Q: The target is an ATP-dependent zinc protease from Alphaproteobacteria, or possibly one domain of it: MKTGSRSGPTKPDVIGWREYVALPDLGIPVIKAKVDTGARTSALNSRIEAFFEKDNARWVRFIIPRSSSHHRDLVVEAEVLDQRLIKNTSGIPEERVIIRSGLVLGWHHWHIEISLADRTNMGFDIILGRTSLKGRRVVINPARSFLAGQPQLNGNPASKAPTTSF

The starting design is a 68-residue minibinder: ESEEAKLMKELVNKFDPDYEVKGKVNSAYILEKKMPDGELIAMVVVDEKEKSADVYTSDGRIYYLKKQ

Structure prediction before any mutation:
Amino acid sequence: MKTGSRSGPTKPDVIGWREYVALPDLGIPVIKAKVDTGARTSALNSRIEAFFEKDNARWVRFIIPRSSSHHRDLVVEAEVLDQRLIKNTSGIPEERVIIRSGLVLGWHHWHIEISLADRTNMGFDIILGRTSLKGRRVVINPARSFLAGQPQLNGNPASKAPTTSF
Amino acid sequence: ESEEAKLMKELVNKFDPDYEVKGKVNSAYILEKKMPDGELIAMVVVDEKEKSADVYTSDGRIYYLKKQ
Repeated sequence: MKTGSRSGPTKPDVIGWREYVALPDLGIPVIKAKVDTGARTSALNSRIEAFFEKDNARWVRFIIPRSSSHHRDLVVEAEVLDQRLIKNTSGIPEERVIIRSGLVLGWHHWHIEISLADRTNMGFDIILGRTSLKGRRVVINPARSFLAGQPQLNGNPASKAPTTSF
Repeated sequence: ESEEAKLMKELVNKFDPDYEVKGKVNSAYILEKKMPDGELIAMVVVDEKEKSADVYTSDGRIYYLKKQ
């Protein structure tokens, strides 16, 4: 036996209870996420402006308000994946719109489902629920933040390009 | 060509003229800069009212550009 073969299974990456992520398929280069295992579905802080038809599919236009991670309101249009009415505490139906997007967290590139919700004053642009994390090789350290670093938009870390750590 | 796109190109050209526009996804322009060992991707979000832009490069850096 010589040069060792790599032994054992690969350990999962550790992420913090909050991380920076990108949603490139929506044109969102960086936003601050809370990892929220108490939530099933991820939720994006947003204000719906309109629904419209495009390419024989239902689409939604919504605003992501400016925050500490981006300096302006972001106007986003995306195809509606699912929509259902849920009564609020006053008994009035409130639409819960679901979209699909790529998610970049560190070097991870996944596809997730995201609900659109007004989460003003929560301090985070998006919460990542269990369905966005289930089956992924990550573990959450509830005492740490921003372990994954900035989202890596290239998507293929196998490149042998030289790097400089900071 | 929109006024936003003209502003984006003006700001990006002063920042780094080697970036080429490849498209736009919602509010973000997608740019690419060819490198000897690959490429850098940038996402650029313009604020036309403030005459400014945020540039997010694929190596995780963020730049803030403003027209004087």

Where do they meet?

A: Binder residues 25 to 28 lie against the target's L26, G27 and V75 to E77. Along the binder's sheet, M43, V45 and Y56 surround target P29, while D47, D54 and Y64 face target H71 and R72. Binder S58 hydrogen-bonds to target N154. All structures and changes in binding described here are predicted, not measured.

Q: What does V46→L do?

A: It is predicted to be advantageous, and this mutant becomes the working design. Valine only grazes target R72, and leucine has no stable contact, so any benefit is probably indirect. Binder I41 gains packing and a backbone hydrogen bond with target N154, while binder S27 loses its bond to target V75.

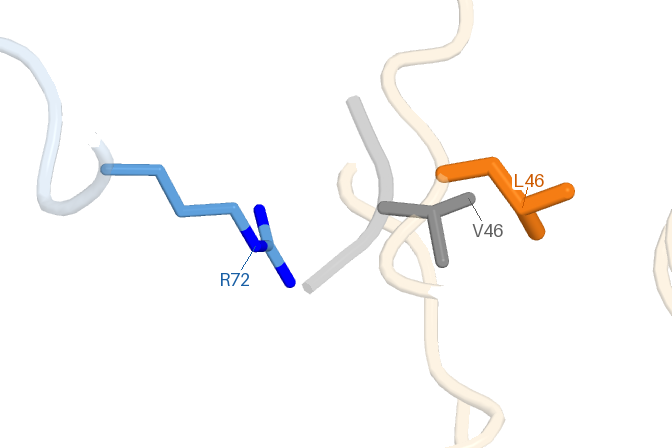
V46→L beside target R72, with the old side chain gray, the new one orange and the target blue. Throughout, dashed lines are the polar contacts of just the one model drawn; the discussion ignores those that don't recur across predictions.

Q: And D47→W/Y56→W?

A: The calculation strongly disfavors the pair. Binder D47 forms a salt bridge with target R72, and binder Y56 rests on target P29 and V30. With the two tryptophans no reliable pose emerges, and their effects cannot be separated.

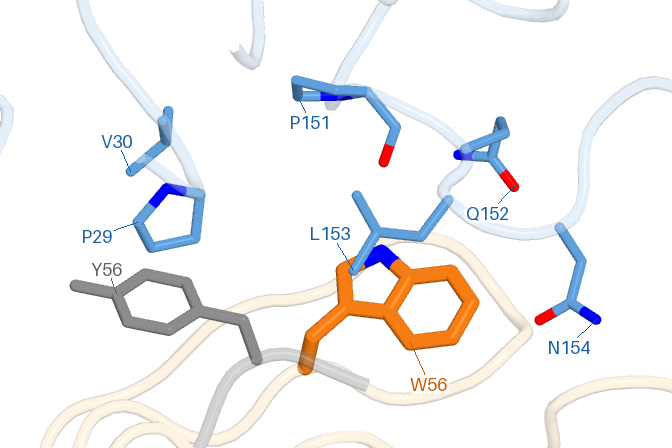
Y56→W overlaid on the earlier pose, near target P29, V30 and P151 to N154.

Q: How about V45→H/S52→E?

A: This mutant is favored by the calculation, and both swaps stay. Histidine keeps valine's contact with target P29, reaches L74 and hydrogen-bonds to the G27 backbone. Glutamate forms a salt bridge with target R72, where serine had no lasting partner. Either new polar link could contribute, and binder S27 also recovers its bond to target V75.

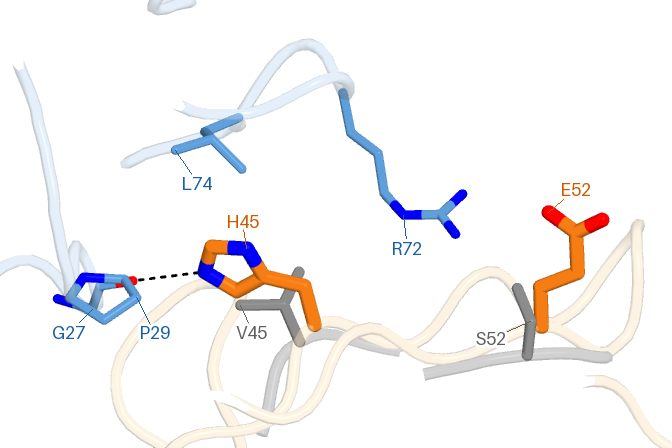
V45→H/S52→E with target G27, P29, R72 and L74.

Q: What happens with M43→W/H45→Y/D54→E?

A: It is predicted to be very damaging, with no dependable pose. Three engaged binder residues grow at once: M43 and H45 around target G27 and P29, and D54 against target H71 and R72. Crowding is plausible, but no single swap can be blamed.

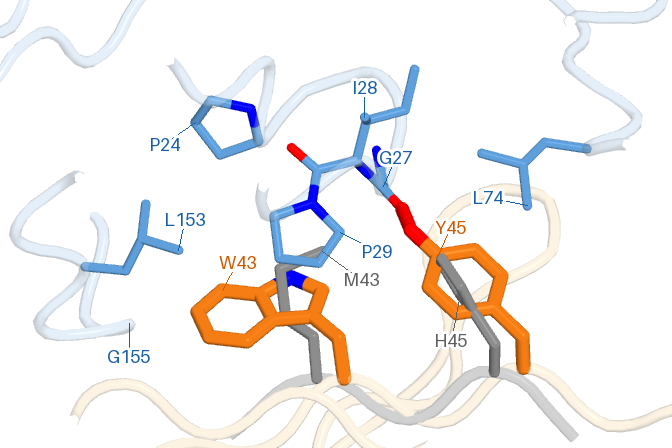
M43→W and H45→Y among target P24, G27, P29, L74 and L153.

Q: And K22→R/L40→Y?

A: The pair is predicted to be tolerated, without a gain, so the working design stands. Both positions are peripheral. Arginine loses lysine's faint touch on target T164, and tyrosine skims target N154 as leucine does. Binder I41 loses its backbone bond to that asparagine at no evident cost.

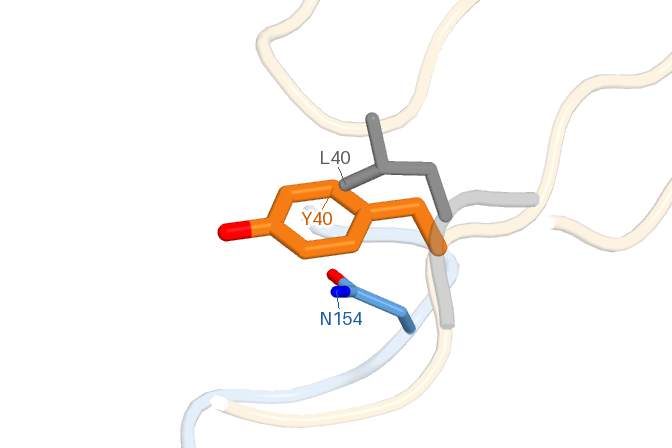
L40→Y next to target N154.

Q: What about I41→T?

A: The prediction is essentially unchanged, and isoleucine stays. Threonine gives up the backbone bond to target N154, only brushing it and L153. Meanwhile, binder M43 trades contact with target L153 for P24.

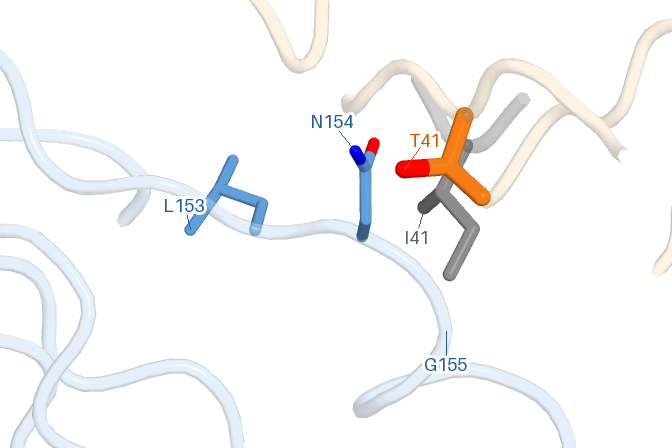
I41→T with target L153, N154 and G155.

Q: How does D47→K/D54→Q fare?

A: It is heavily disfavored by the calculation, which cannot place the binder with confidence. Both aspartates form salt bridges with target R72. Making one positive and the other neutral probably undoes the charge match around that arginine.

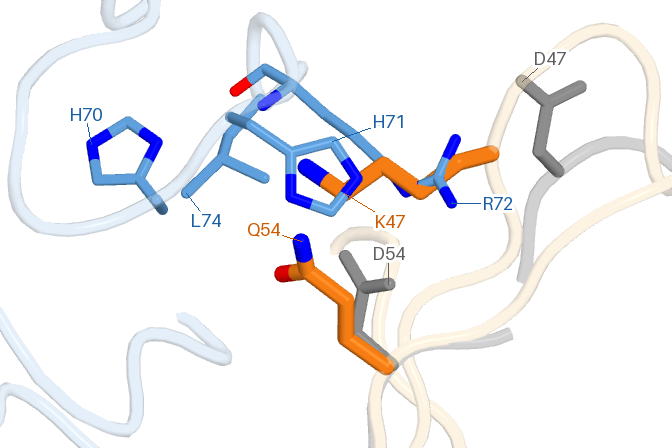
D47→K/D54→Q superimposed on the earlier pose, with target H70, H71, R72 and L74.

Q: And V25→E/I41→L?

A: These swaps are predicted to be tolerated but no better, and are not kept. Glutamate loosens valine's packing on target D25 and L26. Leucine retains the backbone bond to target N154 and adds packing there and on L153, so losses and gains may cancel.

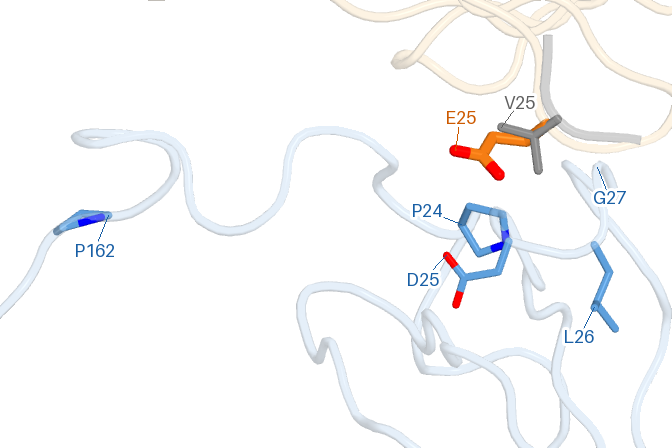
V25→E near target P24 to G27 and P162.

Q: What comes of V25→A/A28→S/H45→E?

A: The combination is predicted to be severely damaging, and yields no trustworthy pose. It alters the binder's contacts with target D25, L26 and G27, and replaces the histidine lying on target P29 and L74. A negative charge may suit that nonpolar patch poorly, though the other swaps could matter too.

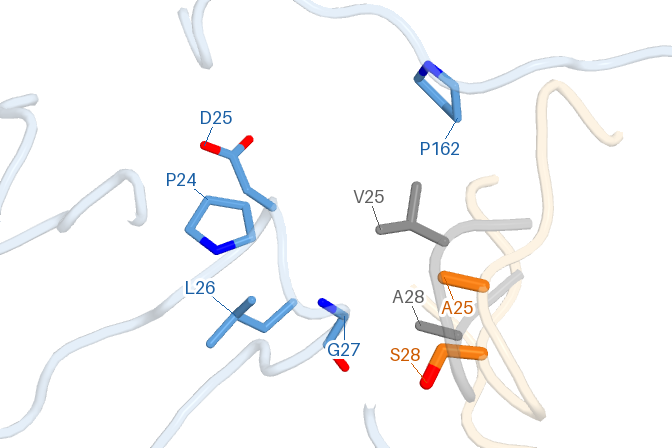
V25→A and A28→S laid onto the earlier pose, by target P24 to G27.

Q: What does M43→Y do?

A: The calculation favors it, and it joins the working design. Tyrosine keeps methionine's contacts with target G27, P29 and L153 and adds P24. Aromatic rings often pack well against prolines, which may explain the gain. Elsewhere, binder N26 gains a bond to the target's D25 backbone, while binder I41 loses its bond to target N154.

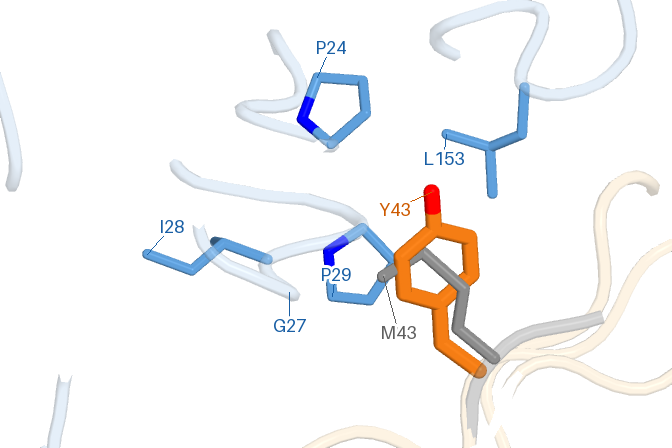
M43→Y with target P24, G27, I28, P29 and L153.

Q: And Y56→N?

A: This swap is disfavored by the calculation, so tyrosine remains. Its ring covers target P29 and V30, whereas the smaller, polar asparagine packs only against P29. Reduced nonpolar contact is a likely cause, and binder Y43 also slips off target P24.

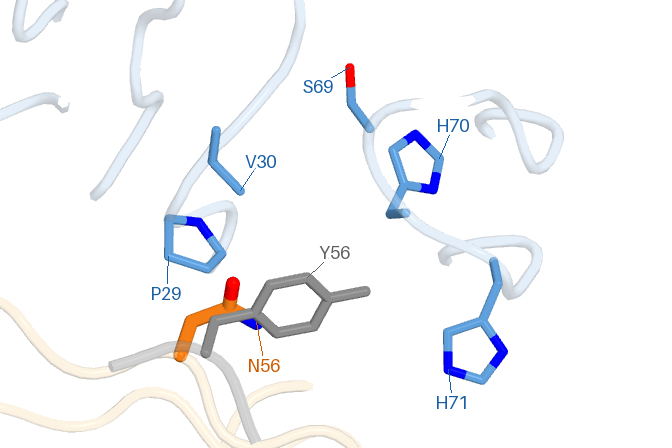
Y56→N with target P29, V30 and S69 to H71.

Q: How about V25→K/S27→A/L40→I?

A: The mutant is predicted to be advantageous, and all three swaps carry forward. Serine's bond to the target's V75 backbone gives way to alanine packing against target L74, with a bond between its backbone and that of target L26. Lysine keeps valine's contact with target D25 but not G27, and position 40 has no stable contact before or after. The rearrangement at 27 is suggestive, but its share is not isolated.

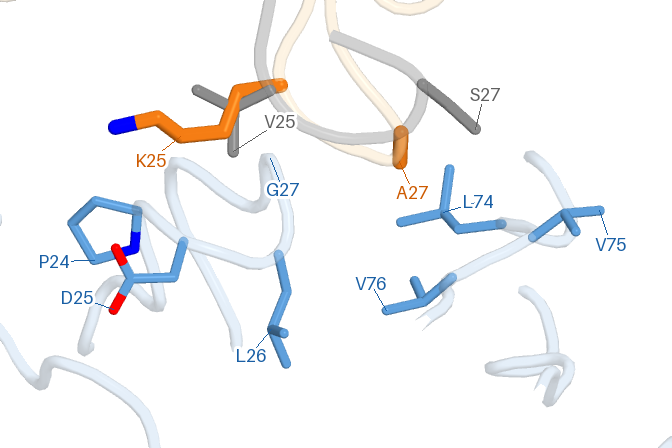
V25→K and S27→A with target P24 to G27 and L74 to V76.

Q: What if H45→V restores the starting residue?

A: That is predicted to be highly damaging, so histidine stays. Valine touches target R72 and L74 but loses P29 and cannot make the side-chain hydrogen bond to the G27 backbone. This single swap shows that histidine matters in the modelled working design.

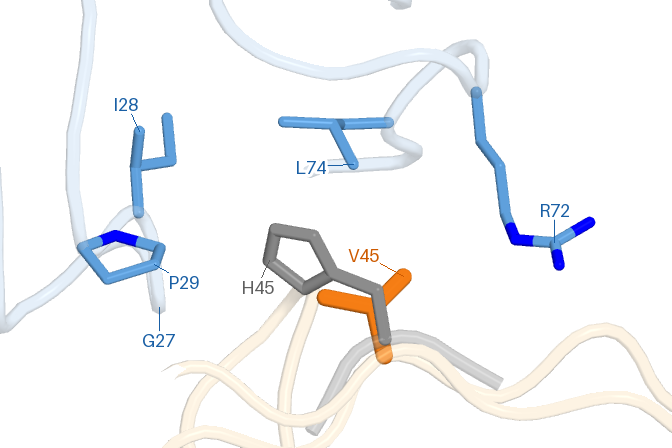
H45→V with target G27, I28, P29, R72 and L74.

Q: And H45→Y by itself?

A: The calculation strongly disfavors it too. Tyrosine keeps the bond to target G27 and the packing on P29 and L74, so its own contacts do not explain the result. Its greater length may displace the neighboring loop, since binder A27 loses its links to target L26 and L74.

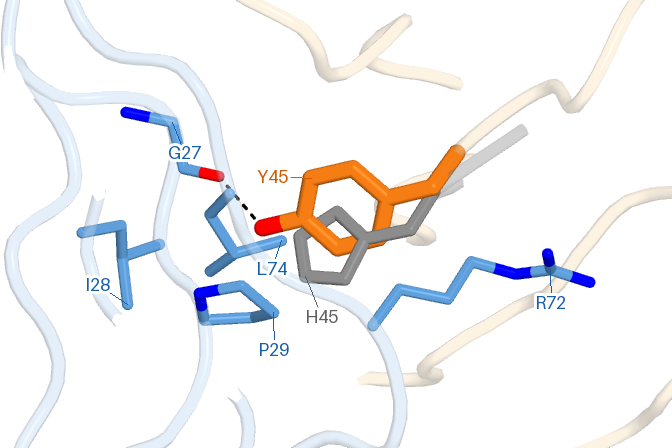
H45→Y with target G27, I28, P29, R72 and L74.

Q: What about D54→K?

A: It is predicted to be very damaging and is dropped. Aspartate hydrogen-bonds to target H71 and pairs with R72, while lysine merely skirts target S69 to H71. The lost bonds, perhaps with repulsion from the arginine, probably account for this.

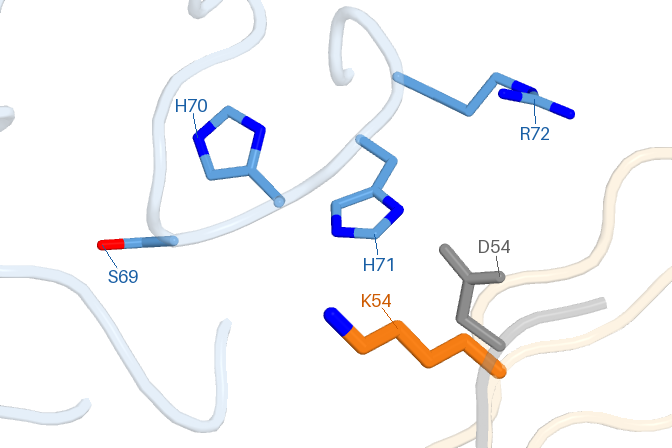
D54→K beside target S69 to R72.

Q: And N26→K/A27→Y/H45→T?

A: This mutant is sharply disfavored by the calculation and has no reliable pose. All three replaced residues bond to the target's backbone: binder N26 to D25 and E77, binder A27 to L26, and binder H45 to G27. That network is probably disrupted, though each swap's part is unknown.

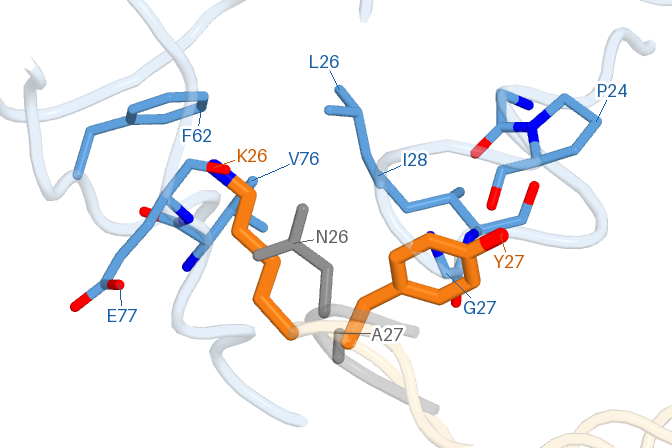
N26→K and A27→Y overlaid on the earlier pose, near target L26, G27, V76 and E77.

Q: What does E39→A do?

A: It is predicted to be tolerated, with no real change, so the working design stands. Glutamate only grazes target N154 and alanine only grazes target G155, suggesting that this position contributes little.

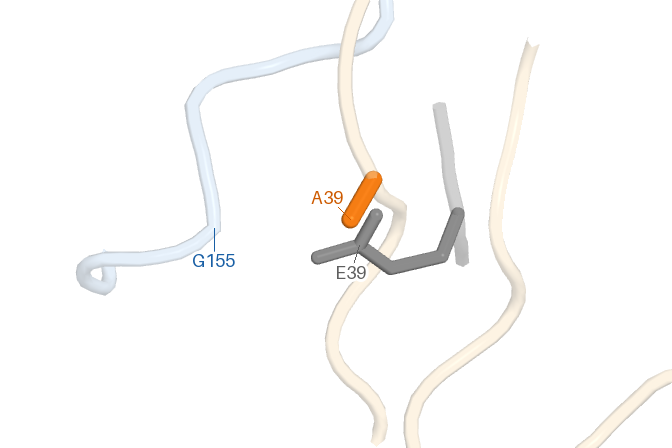
E39→A near target G155.

Q: Which design is best overall?

A: The one carrying V25→K/S27→A/L40→I/M43→Y/V45→H/V46→L/S52→E, which the calculation strongly favors over the start and models with a confident interface: ESEEAKLMKELVNKFDPDYEVKGKKNAAYILEKKMPDGEIIAYVHLDEKEKEADVYTSDGRIYYLKKQ

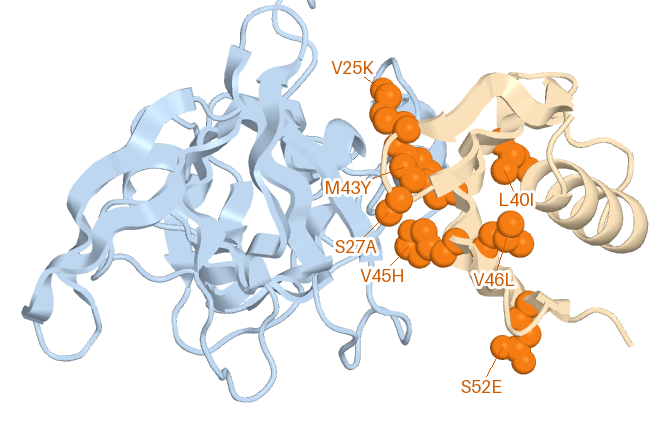
The final complex, with the target pale blue, the binder pale orange and side chains that differ from the start as orange spheres.

Q: What does this target want from a binder?

A: The predictions favor rings around target P29: tyrosine at binder position 43 reaching target P24, tyrosine at 56 covering target V30, and histidine at 45 bonding to the target's G27 backbone. They also favor an acidic binder cluster, D47, E52 and D54, around target R72, and a loop in which binder N26 and A27 bond to the target's backbone. Binder positions 22, 25 and 39 to 41 appear more permissive.

They disfavor valine or tyrosine at binder position 45, the small, polar asparagine at 56, and a positive charge at 54. Combinations that put several bulkier side chains into the interface, or strip away the acids facing target R72, are also predicted to be very damaging.